# Replacements in a minibinder against artemin

The target is mouse artemin.

Target sequence: AGTRSSRARTTDARGCRLRSQLVPVSALGLGHSSDELIRFRFCSGSCRRARSQHDLSLASLLGAGALRSPPGSRPISQPCCRPTRYEAVSFMDVNSTWRTVDHLSATACGCLG

Starting binder sequence: QPPAPLTLEQMGELVRRLAALLAEADLSFEEKLEIARERVAAIRRRSDLSPEEFREFIEGQAELARQFGPEMEAIFRQVAREQ

Predicted starting complex, target first:
């Protein structure tokens, strides 16, 4: 039960992976106006294959209706696909000032939790 | 109060950054070309170069873009022809 699931945690094609897109700086919500595009890297994908026994049992209980969900949110029954490392991103704003935003873009992903 | 025009050094850095960005993008040639057109137009609006000077500037940038491969050079030569 354990060997196959532990090996699959970080390499599944549908799993948690680093993604990359070109985005306008203006869409980042930073309060700086800029005409530049930057490469924004982020993590997305499933962490179902990285589930612990706790996660699997919670999922089973929820599916059977054996557990009442707390108000305001449904319990999470898998780890979260999250960045494990970050990098700074620099760009020129509309006033020709160079800006650097630390920890803006991800450089590695993992299933955490 | 309107900002000062971009210097040649600033424009060069913006084009270099754009070329590096597009060279690694998972996009088609035509998609990269359209982005390059749009971004160079934004730079042009902040430039005080004459039309001929701006075209010569972009031609020089196309030569420098060869460092990112022949695709990037081709893209910026096409943009220069359109100036």
């Amino acid at each position: 039960a354990g060997t196959r699931s532990s090996r699959a945690r970080t390499t599944d094609a549908r799993g948690c992976r680093l993604r990359s897109q070109l985005v306008p700086v203006s869409a980042l919500g930073l309060g700086h106006s800029s005409d530049e595009l930057i490469r924004f890297r982020f993590c997305s994908g499933s962490c179902r294959r990285a589930r612990s026994q706790h996660d699997l049992s919670l999922a089973s209980l929820l599916g059977a209706g054996a557990l009442r969900s707390p108000p305001g949110s449904r319990p999470i029954s898998q780890p979260c696909c999250r960045p494990t490392r970050y990098e700074a991103v620099s760009f020129m704003d509309v006033n020709s000032t160079w800006r650097t935003v630390d920890h803006l873009s991800a450089t590695a992903c993992g299933c955490l939790g | 109060q309107p900002p000062a025009p971009l210097t040649l050094e600033q424009m060069g850095e913006l084009v270099r950054r754009l070329a590096a960005l597009l060279a690694e993008a998972d996009l088609s040639f035509e998609e990269k070309l359209e982005i390059a057109r749009e971004r160079v137009a934004a730079i042009r609006r902040r430039s005080d170069l004459s039309p001929e000077e701006f075209r010569e500037f972009i031609e020089g940038q196309a030569e420098l873009a060869r460092q990112f491969g022949p695709e990037m050079e081709a893209i910026f030569r096409q943009v220069a022809r359109e100036q």

All structures and binding effects here are computed, not measured, and reflect how a prediction judges each interface.

## 1. Q10→I + L27→Y + R39→K

In the starting binder, which is the first parent, Q10 on helix 1 rests against target M92, and loop residue L27 grazes target L22. Binder R39 on helix 2 hydrogen-bonds to the backbone of target D35 and lies against target L37.

In the prediction, these replacements together appear to impair binding severely. The mutant cannot be placed reliably on the target, so its contacts are unknown, and the loss cannot be assigned to any one replacement. The parent stays.

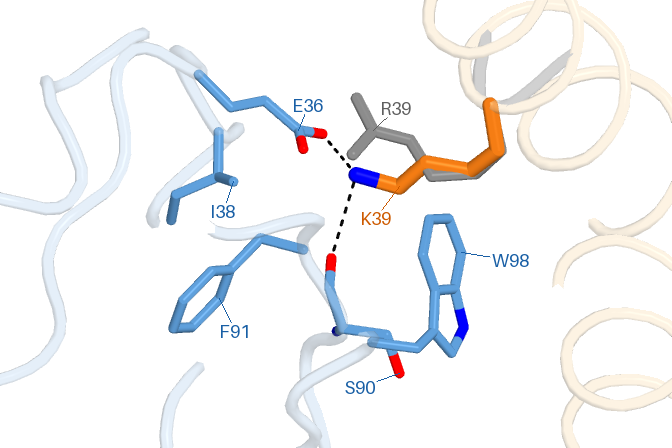
Binder R39→K with the parent overlaid on the mutant's pose, showing the old side chain in gray, the new one in orange, and target E36, I38, S90, F91 and W98 in blue. In every panel, a dashed line is a polar contact in that particular model; the text goes by what most predictions agree on, which may be fewer bonds.

## 2. L21→F

Binder L21 on helix 1 nestles among target L22, L37, I38 and R39, and its backbone hydrogen-bonds to that arginine.

Model output for L21→F: greatly impaired predicted binding. No dependable bound arrangement emerges. Phenylalanine is still hydrophobic, so the likely problem is shape, with a rigid ring too large for a site that accommodates leucine. The replacement is dropped.

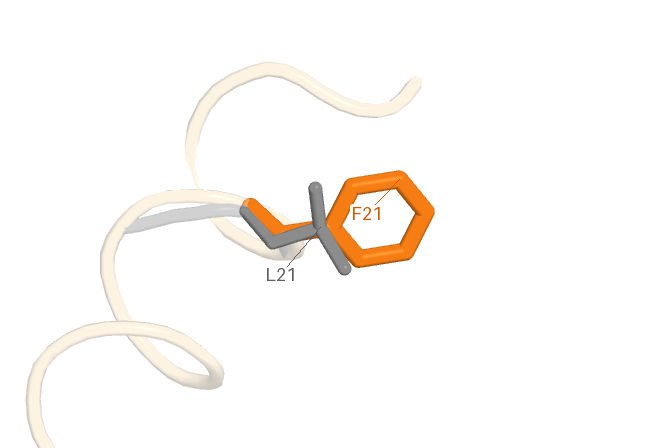
Binder L21→F, with the parent overlaid on the mutant's pose.

## 3. Q10→M

Binder Q10 lays its polar side chain against target M92, a strand residue.

Logged Q10→M. Predicted affinity for the target: improved. M10 keeps the contact with target M92 and also reaches target S96. A flexible, nonpolar side chain plausibly suits the neighbouring methionine and costs less to shield from water than an amide. This mutant becomes the parent.

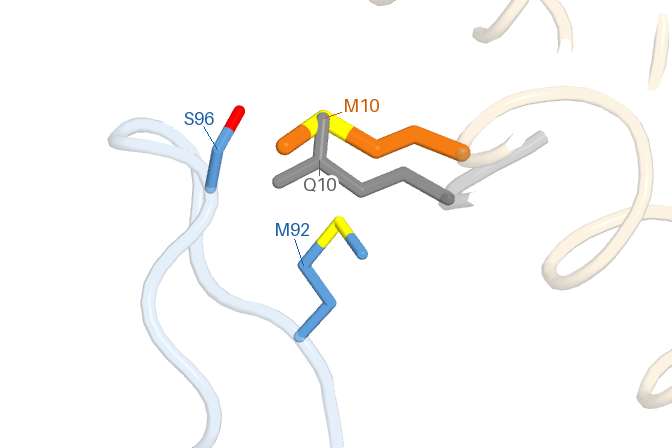
Binder Q10→M beside target M92 and S96.

## 4. L6→M

Binder L6, in the loop before helix 1, only brushes target M92 and S96.

L6→M, compared with the parent, is predicted to leave affinity about the same. M6 makes equally marginal contact, so exchanging these similar hydrophobic residues probably buries little extra surface. The parent keeps L6.

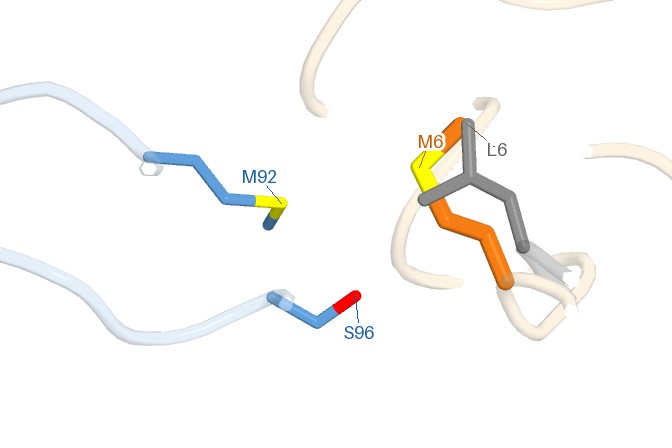
Binder L6→M near target M92 and S96.

## 5. R46→Y

Binder R46 on helix 2 leans on target V94 and hydrogen-bonds to its backbone and to target S96.

R46→Y appears to impair modelled binding heavily. The mutant has no trustworthy position on the target. Arginine offers several hydrogen-bond donors at the end of a long, flexible chain, and tyrosine probably cannot reproduce that hold on the target loop. R46 stays.

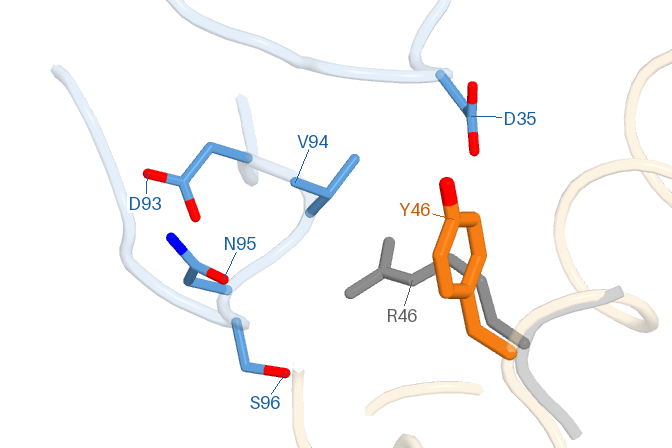
Binder R46→Y with target D35, D93, V94, N95 and S96.

## 6. L18→F

Binder L18 on helix 1 makes no consistent contact with the target.

Model output for L18→F: much weaker predicted binding. F18 reaches target L37, binder P3 meets target V94, and binder R17 and R39 settle against target E36. However, binder E13 leaves target W98, and binder R46 loses its hydrogen bond to target S96. The larger ring may shift how the helices sit, at a cost the added contacts do not repay. The parent is unchanged.

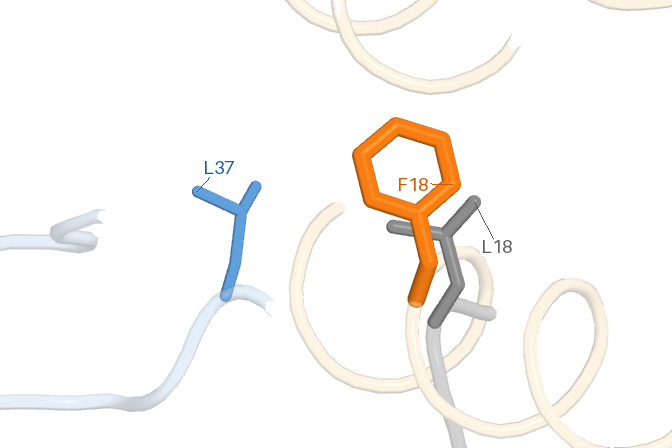
Binder L18→F beside target L37.

## 7. P5→L + M10→Q + R39→Q

Binder P5, in the N-terminal loop, has no lasting target contact. Binder M10, which here reverts to glutamine, touches target M92 and S96. Binder R39 hydrogen-bonds to the backbone of target D35 and rests on target L37.

Logged P5→L + M10→Q + R39→Q. Computed affinity: improved. The backbone of L5 hydrogen-bonds to target S96. Nearby, binder A4 forms a backbone-to-backbone hydrogen bond with target V94 and touches target N95, while binder P3 lies on V94. Q10 retains the target M92 contact, and Q39 makes the same contacts as the arginine did.

Replacing proline frees a backbone NH and relaxes the chain, which may let this loop run alongside the target. That is an inference, since this mutant does not isolate any replacement. All three carry forward into the new parent.

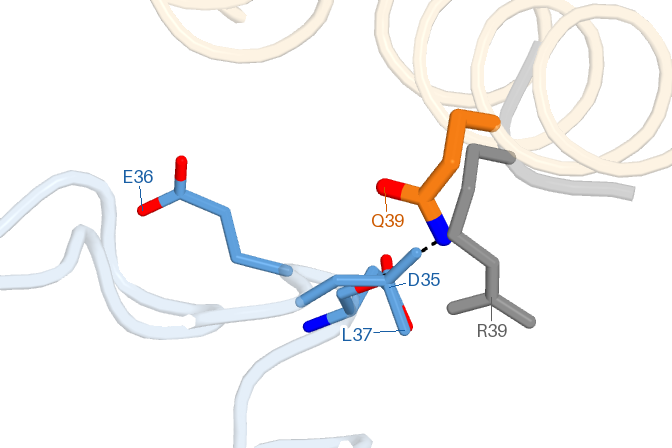
Binder R39→Q with target D35, E36 and L37.

## 8. R17→K

Binder R17 on helix 1 forms a salt bridge with target E36, hydrogen-bonds to the backbone of target S90 and lies against target W98.

R17→K is predicted to reduce affinity sharply relative to the parent. No credible bound pose remains. Lysine preserves the charge, so the site probably depends on arginine's flat guanidinium group, which can bridge polar partners while resting on an aromatic ring. R17 is retained.

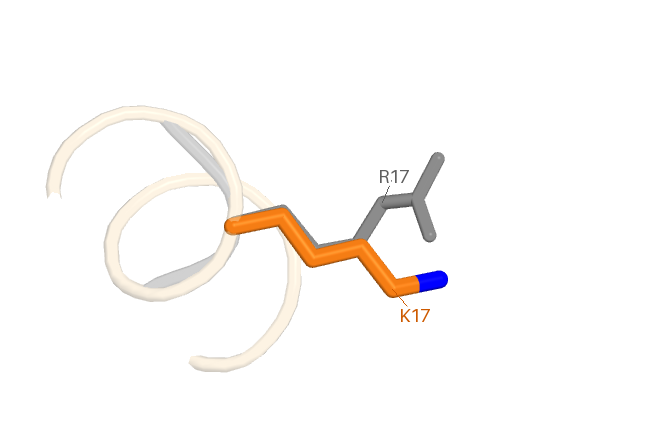
Binder R17→K, with the parent overlaid on the mutant's pose.

## 9. L21→Q

Binder L21 occupies the largely nonpolar patch formed by target L22, L37, I38 and R39.

L21→Q appears, by computation, to impair binding greatly. Q21 still touches target L22, keeps its backbone bond to target R39 and adds a hydrogen bond to the backbone of target L37. Its close packing with target L37, I38 and R39 is gone, and the polar bond apparently cannot compensate. Together with L21→F, this suggests that the site needs both hydrophobicity and the proper shape. The parent keeps L21.

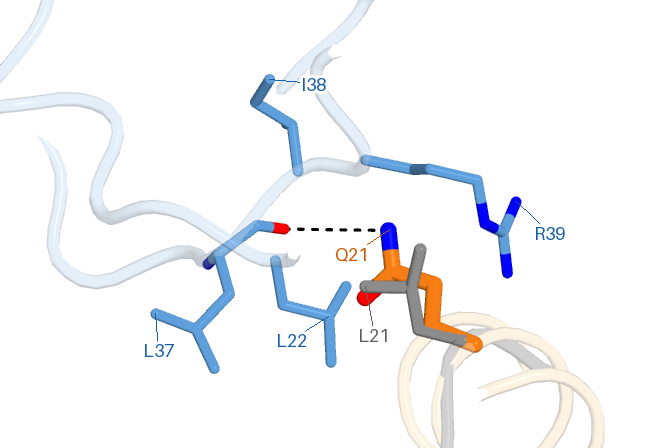
Binder L21→Q among target L22, L37, I38 and R39.

## 10. L5→N

Binder L5 engages target S96 through a hydrogen bond from its own backbone.

Model output for L5→N: essentially unaltered predicted binding. N5 keeps that bond and adds side-chain hydrogen bonds to target S96 and the backbone of target V94. Meanwhile, binder P3 leaves V94, and binder A4 loses its bond to V94 and its contact with target N95. The loop seems to trade one attachment for another of similar worth. L5 stays.

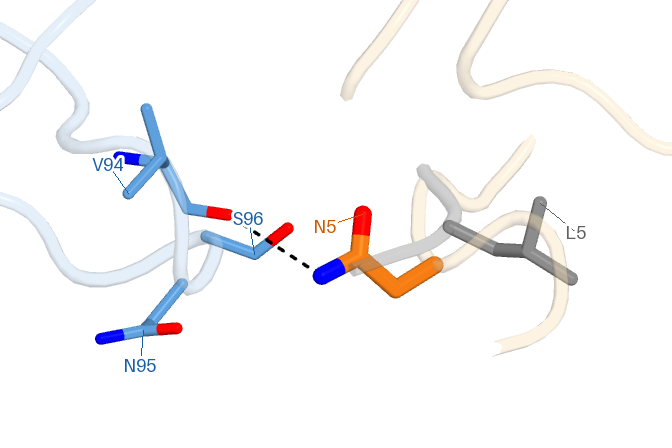
Binder L5→N beside target V94, N95 and S96.

## 11. D48→T

Binder D48 lies in the loop after helix 2, with no persistent target contact.

Logged D48→T. Expected affinity for the target: improved. T48 does not engage the target either, so contacts do not explain the gain. Removing a negative charge might ease the approach to acidic target residues, or threonine might alter the loop near binder R46, but both ideas are speculative. This mutant becomes the parent.

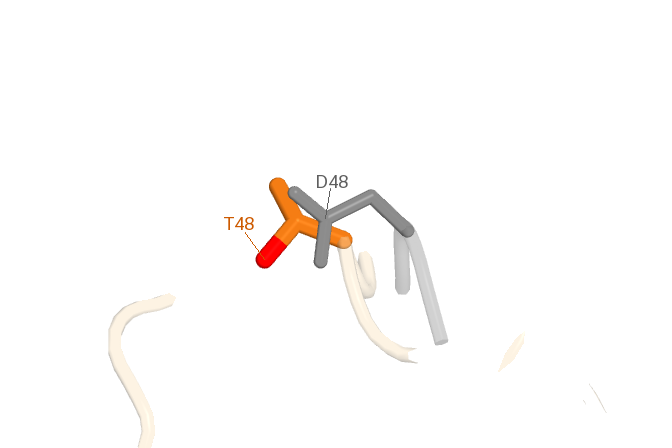
Binder D48→T in close-up.

## 12. L8→I

Binder L8, early in helix 1, has no stable contact with the target.

L8→I, set against the parent, is predicted to roughly preserve affinity. I8 likewise stays out of the interface, and binder P3 loses touch with target V94. A conservative change outside the binding surface probably matters little. It is not carried forward.

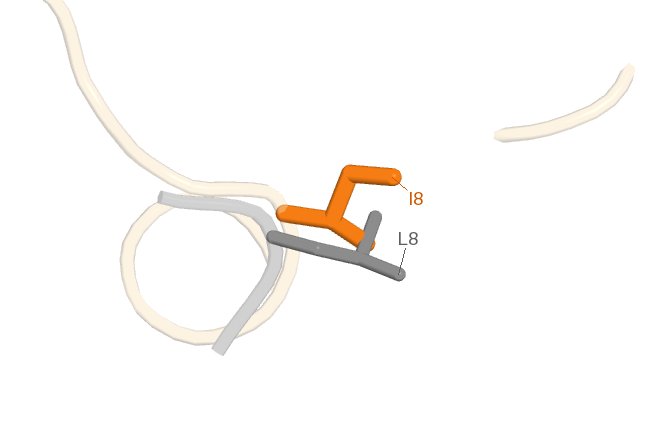
Binder L8→I in close-up.

## 13. L14→R

Binder L14 on helix 1 sits against target E36 and M92.

L14→R appears to impair binding in the model. R14 keeps both contacts and forms salt bridges with target D35 and E36. Further bridges join binder E24 to target R41 and binder R46 to target D35, and the backbone of binder A20 bonds to target R39. In exchange, binder P3, L21 and A25 lose contact with target V94, L37 and L22, respectively.

The lost nonpolar packing and the cost of partly burying a charge may outweigh the new ion pairs. The parent keeps L14.

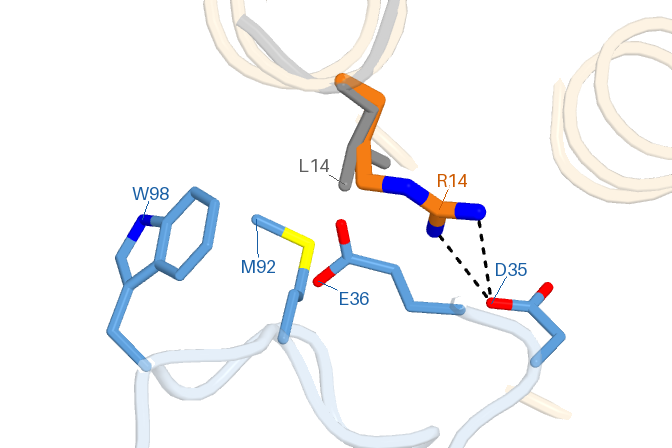
Binder L14→R with target D35, E36, M92 and W98.

## 14. A74→R

Binder A74 on helix 4 has no regular partner on the target.

Model output for A74→R: predicted binding about the same. R74 finds no partner either, and the contact between binder P3 and target V94 lapses. The added charge probably lies too far from the interface to contribute. The parent stands.

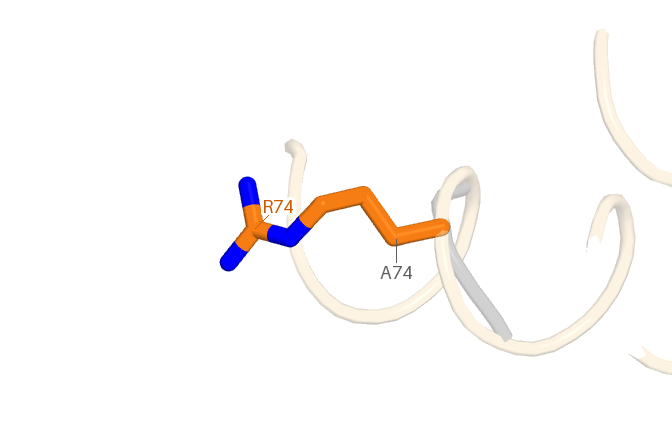
Binder A74→R in close-up.

## 15. E56→Q

Binder E56 on helix 3 makes no sustained target contact.

Logged E56→Q. Modelled affinity: approximately maintained. Q56 also stays clear of the target, while binder Q10 loses a hydrogen bond to the backbone of target S96 at no evident cost. Removing negative charge from the binder thus does not seem to help everywhere. E56 is retained.

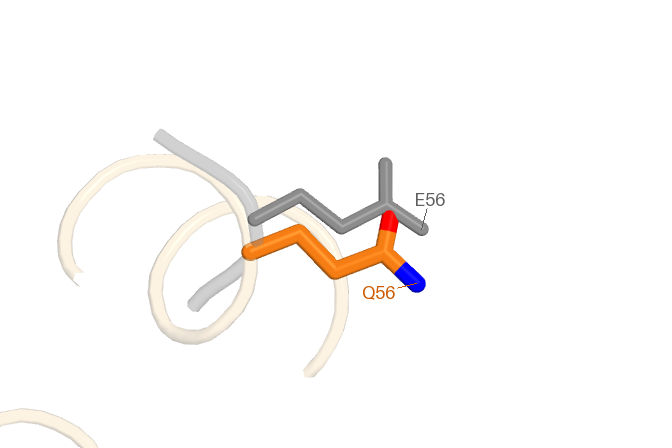
Binder E56→Q in close-up.

## 16. P3→F

Binder P3, near the tip of the N-terminal loop, rests on target V94.

P3→F, compared with the parent, is predicted to leave affinity much as it is. F3 touches target D35 as well as V94. The P3 contact disappears in several mutants without a penalty, which suggests a loosely held tip where extra surface adds little. P3 stays.

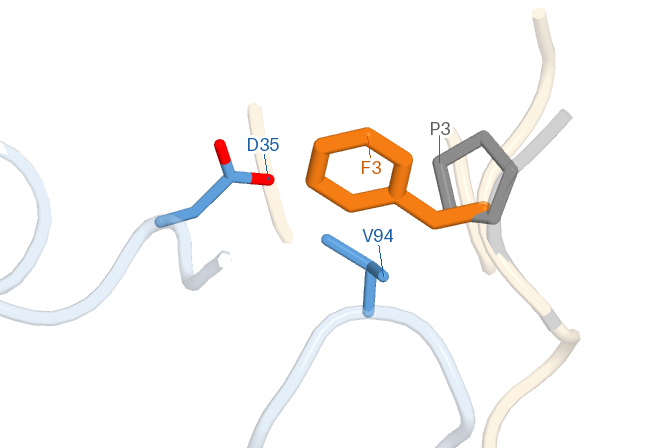
Binder P3→F beside target D35 and V94.

## 17. A20→W

Binder A20 on helix 1 makes only glancing contact with target R39.

A20→W appears to have no appreciable effect on predicted binding. W20 lies against target R39 and hydrogen-bonds to it through the binder backbone. Binder E13 gains a hydrogen bond to target W98 and binder E24 a salt bridge with target R41, while binder P3 leaves target V94. The additions may be too exposed to water to yield a net gain. The replacement is not kept.

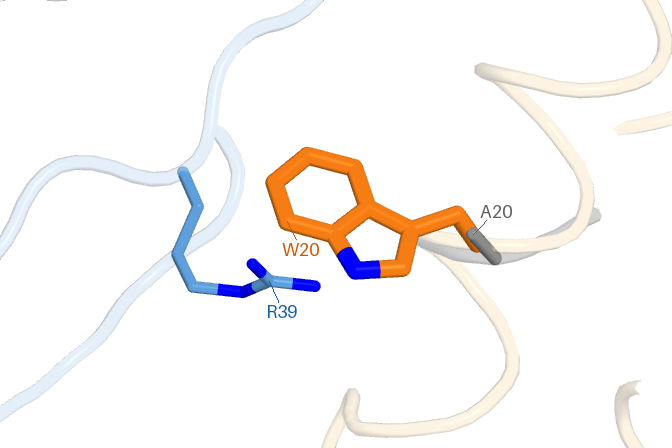
Binder A20→W beside target R39.

## The resulting design

The best design is mutant 11, which differs from the start by P5→L + R39→Q + D48→T. Its predicted binding is far better than that of the starting binder, and its interface is modelled with confidence.

Final binder sequence: QPPALLTLEQMGELVRRLAALLAEADLSFEEKLEIAREQVAAIRRRSTLSPEEFREFIEGQAELARQFGPEMEAIFRQVAREQ

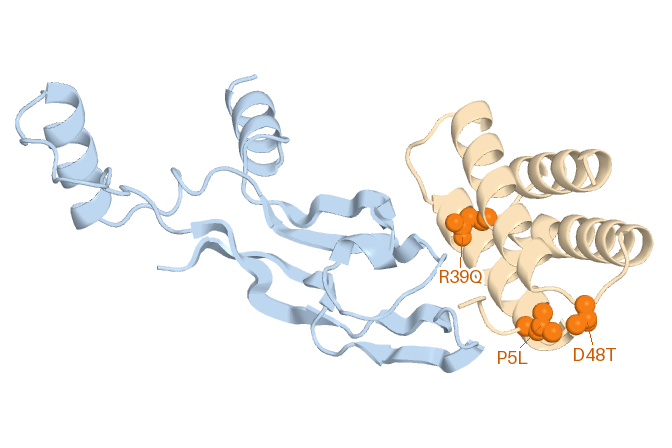
The whole final complex, with artemin in pale blue, the binder in pale orange and the side chains that differ from the start as orange spheres.

## What artemin wants from a binder

The predictions favor an interface built on binder helix 1, laid against the target's strands. Position 21 prefers leucine for the patch at target L22, L37, I38 and R39, where both an aromatic ring and a polar amide fare much worse. Position 17 prefers arginine, which links target E36, S90 and W98, and lysine is no substitute. Position 14 does better with leucine than arginine against target E36 and M92. Position 10 accepts glutamine beside target M92, although methionine improves the starting design and is untested in the final one. Binder E13 on target W98 and binder E24, paired with target R39, also line the interface, but neither is varied.

On helix 2, the predictions favor arginine at position 46, which in the final design hydrogen-bonds to target S96 and the backbones of target D93 and V94. Glutamine suffices at binder position 39 to reach target D35 and L37. The favored design also runs its N-terminal backbone along target V94, N95 and S96, with leucine or asparagine serving about equally at position 5. Threonine is preferred to aspartate at binder position 48, for reasons the contacts do not reveal.

The changes to avoid are aromatic bulk at binder positions 18 and 21, polar or charged side chains in place of the interface leucines 14 and 21, and loss of the arginines at 17 and 46. Larger side chains at the rim and extra salt bridges can add contacts without improving predicted affinity, so preserving the central fit comes first.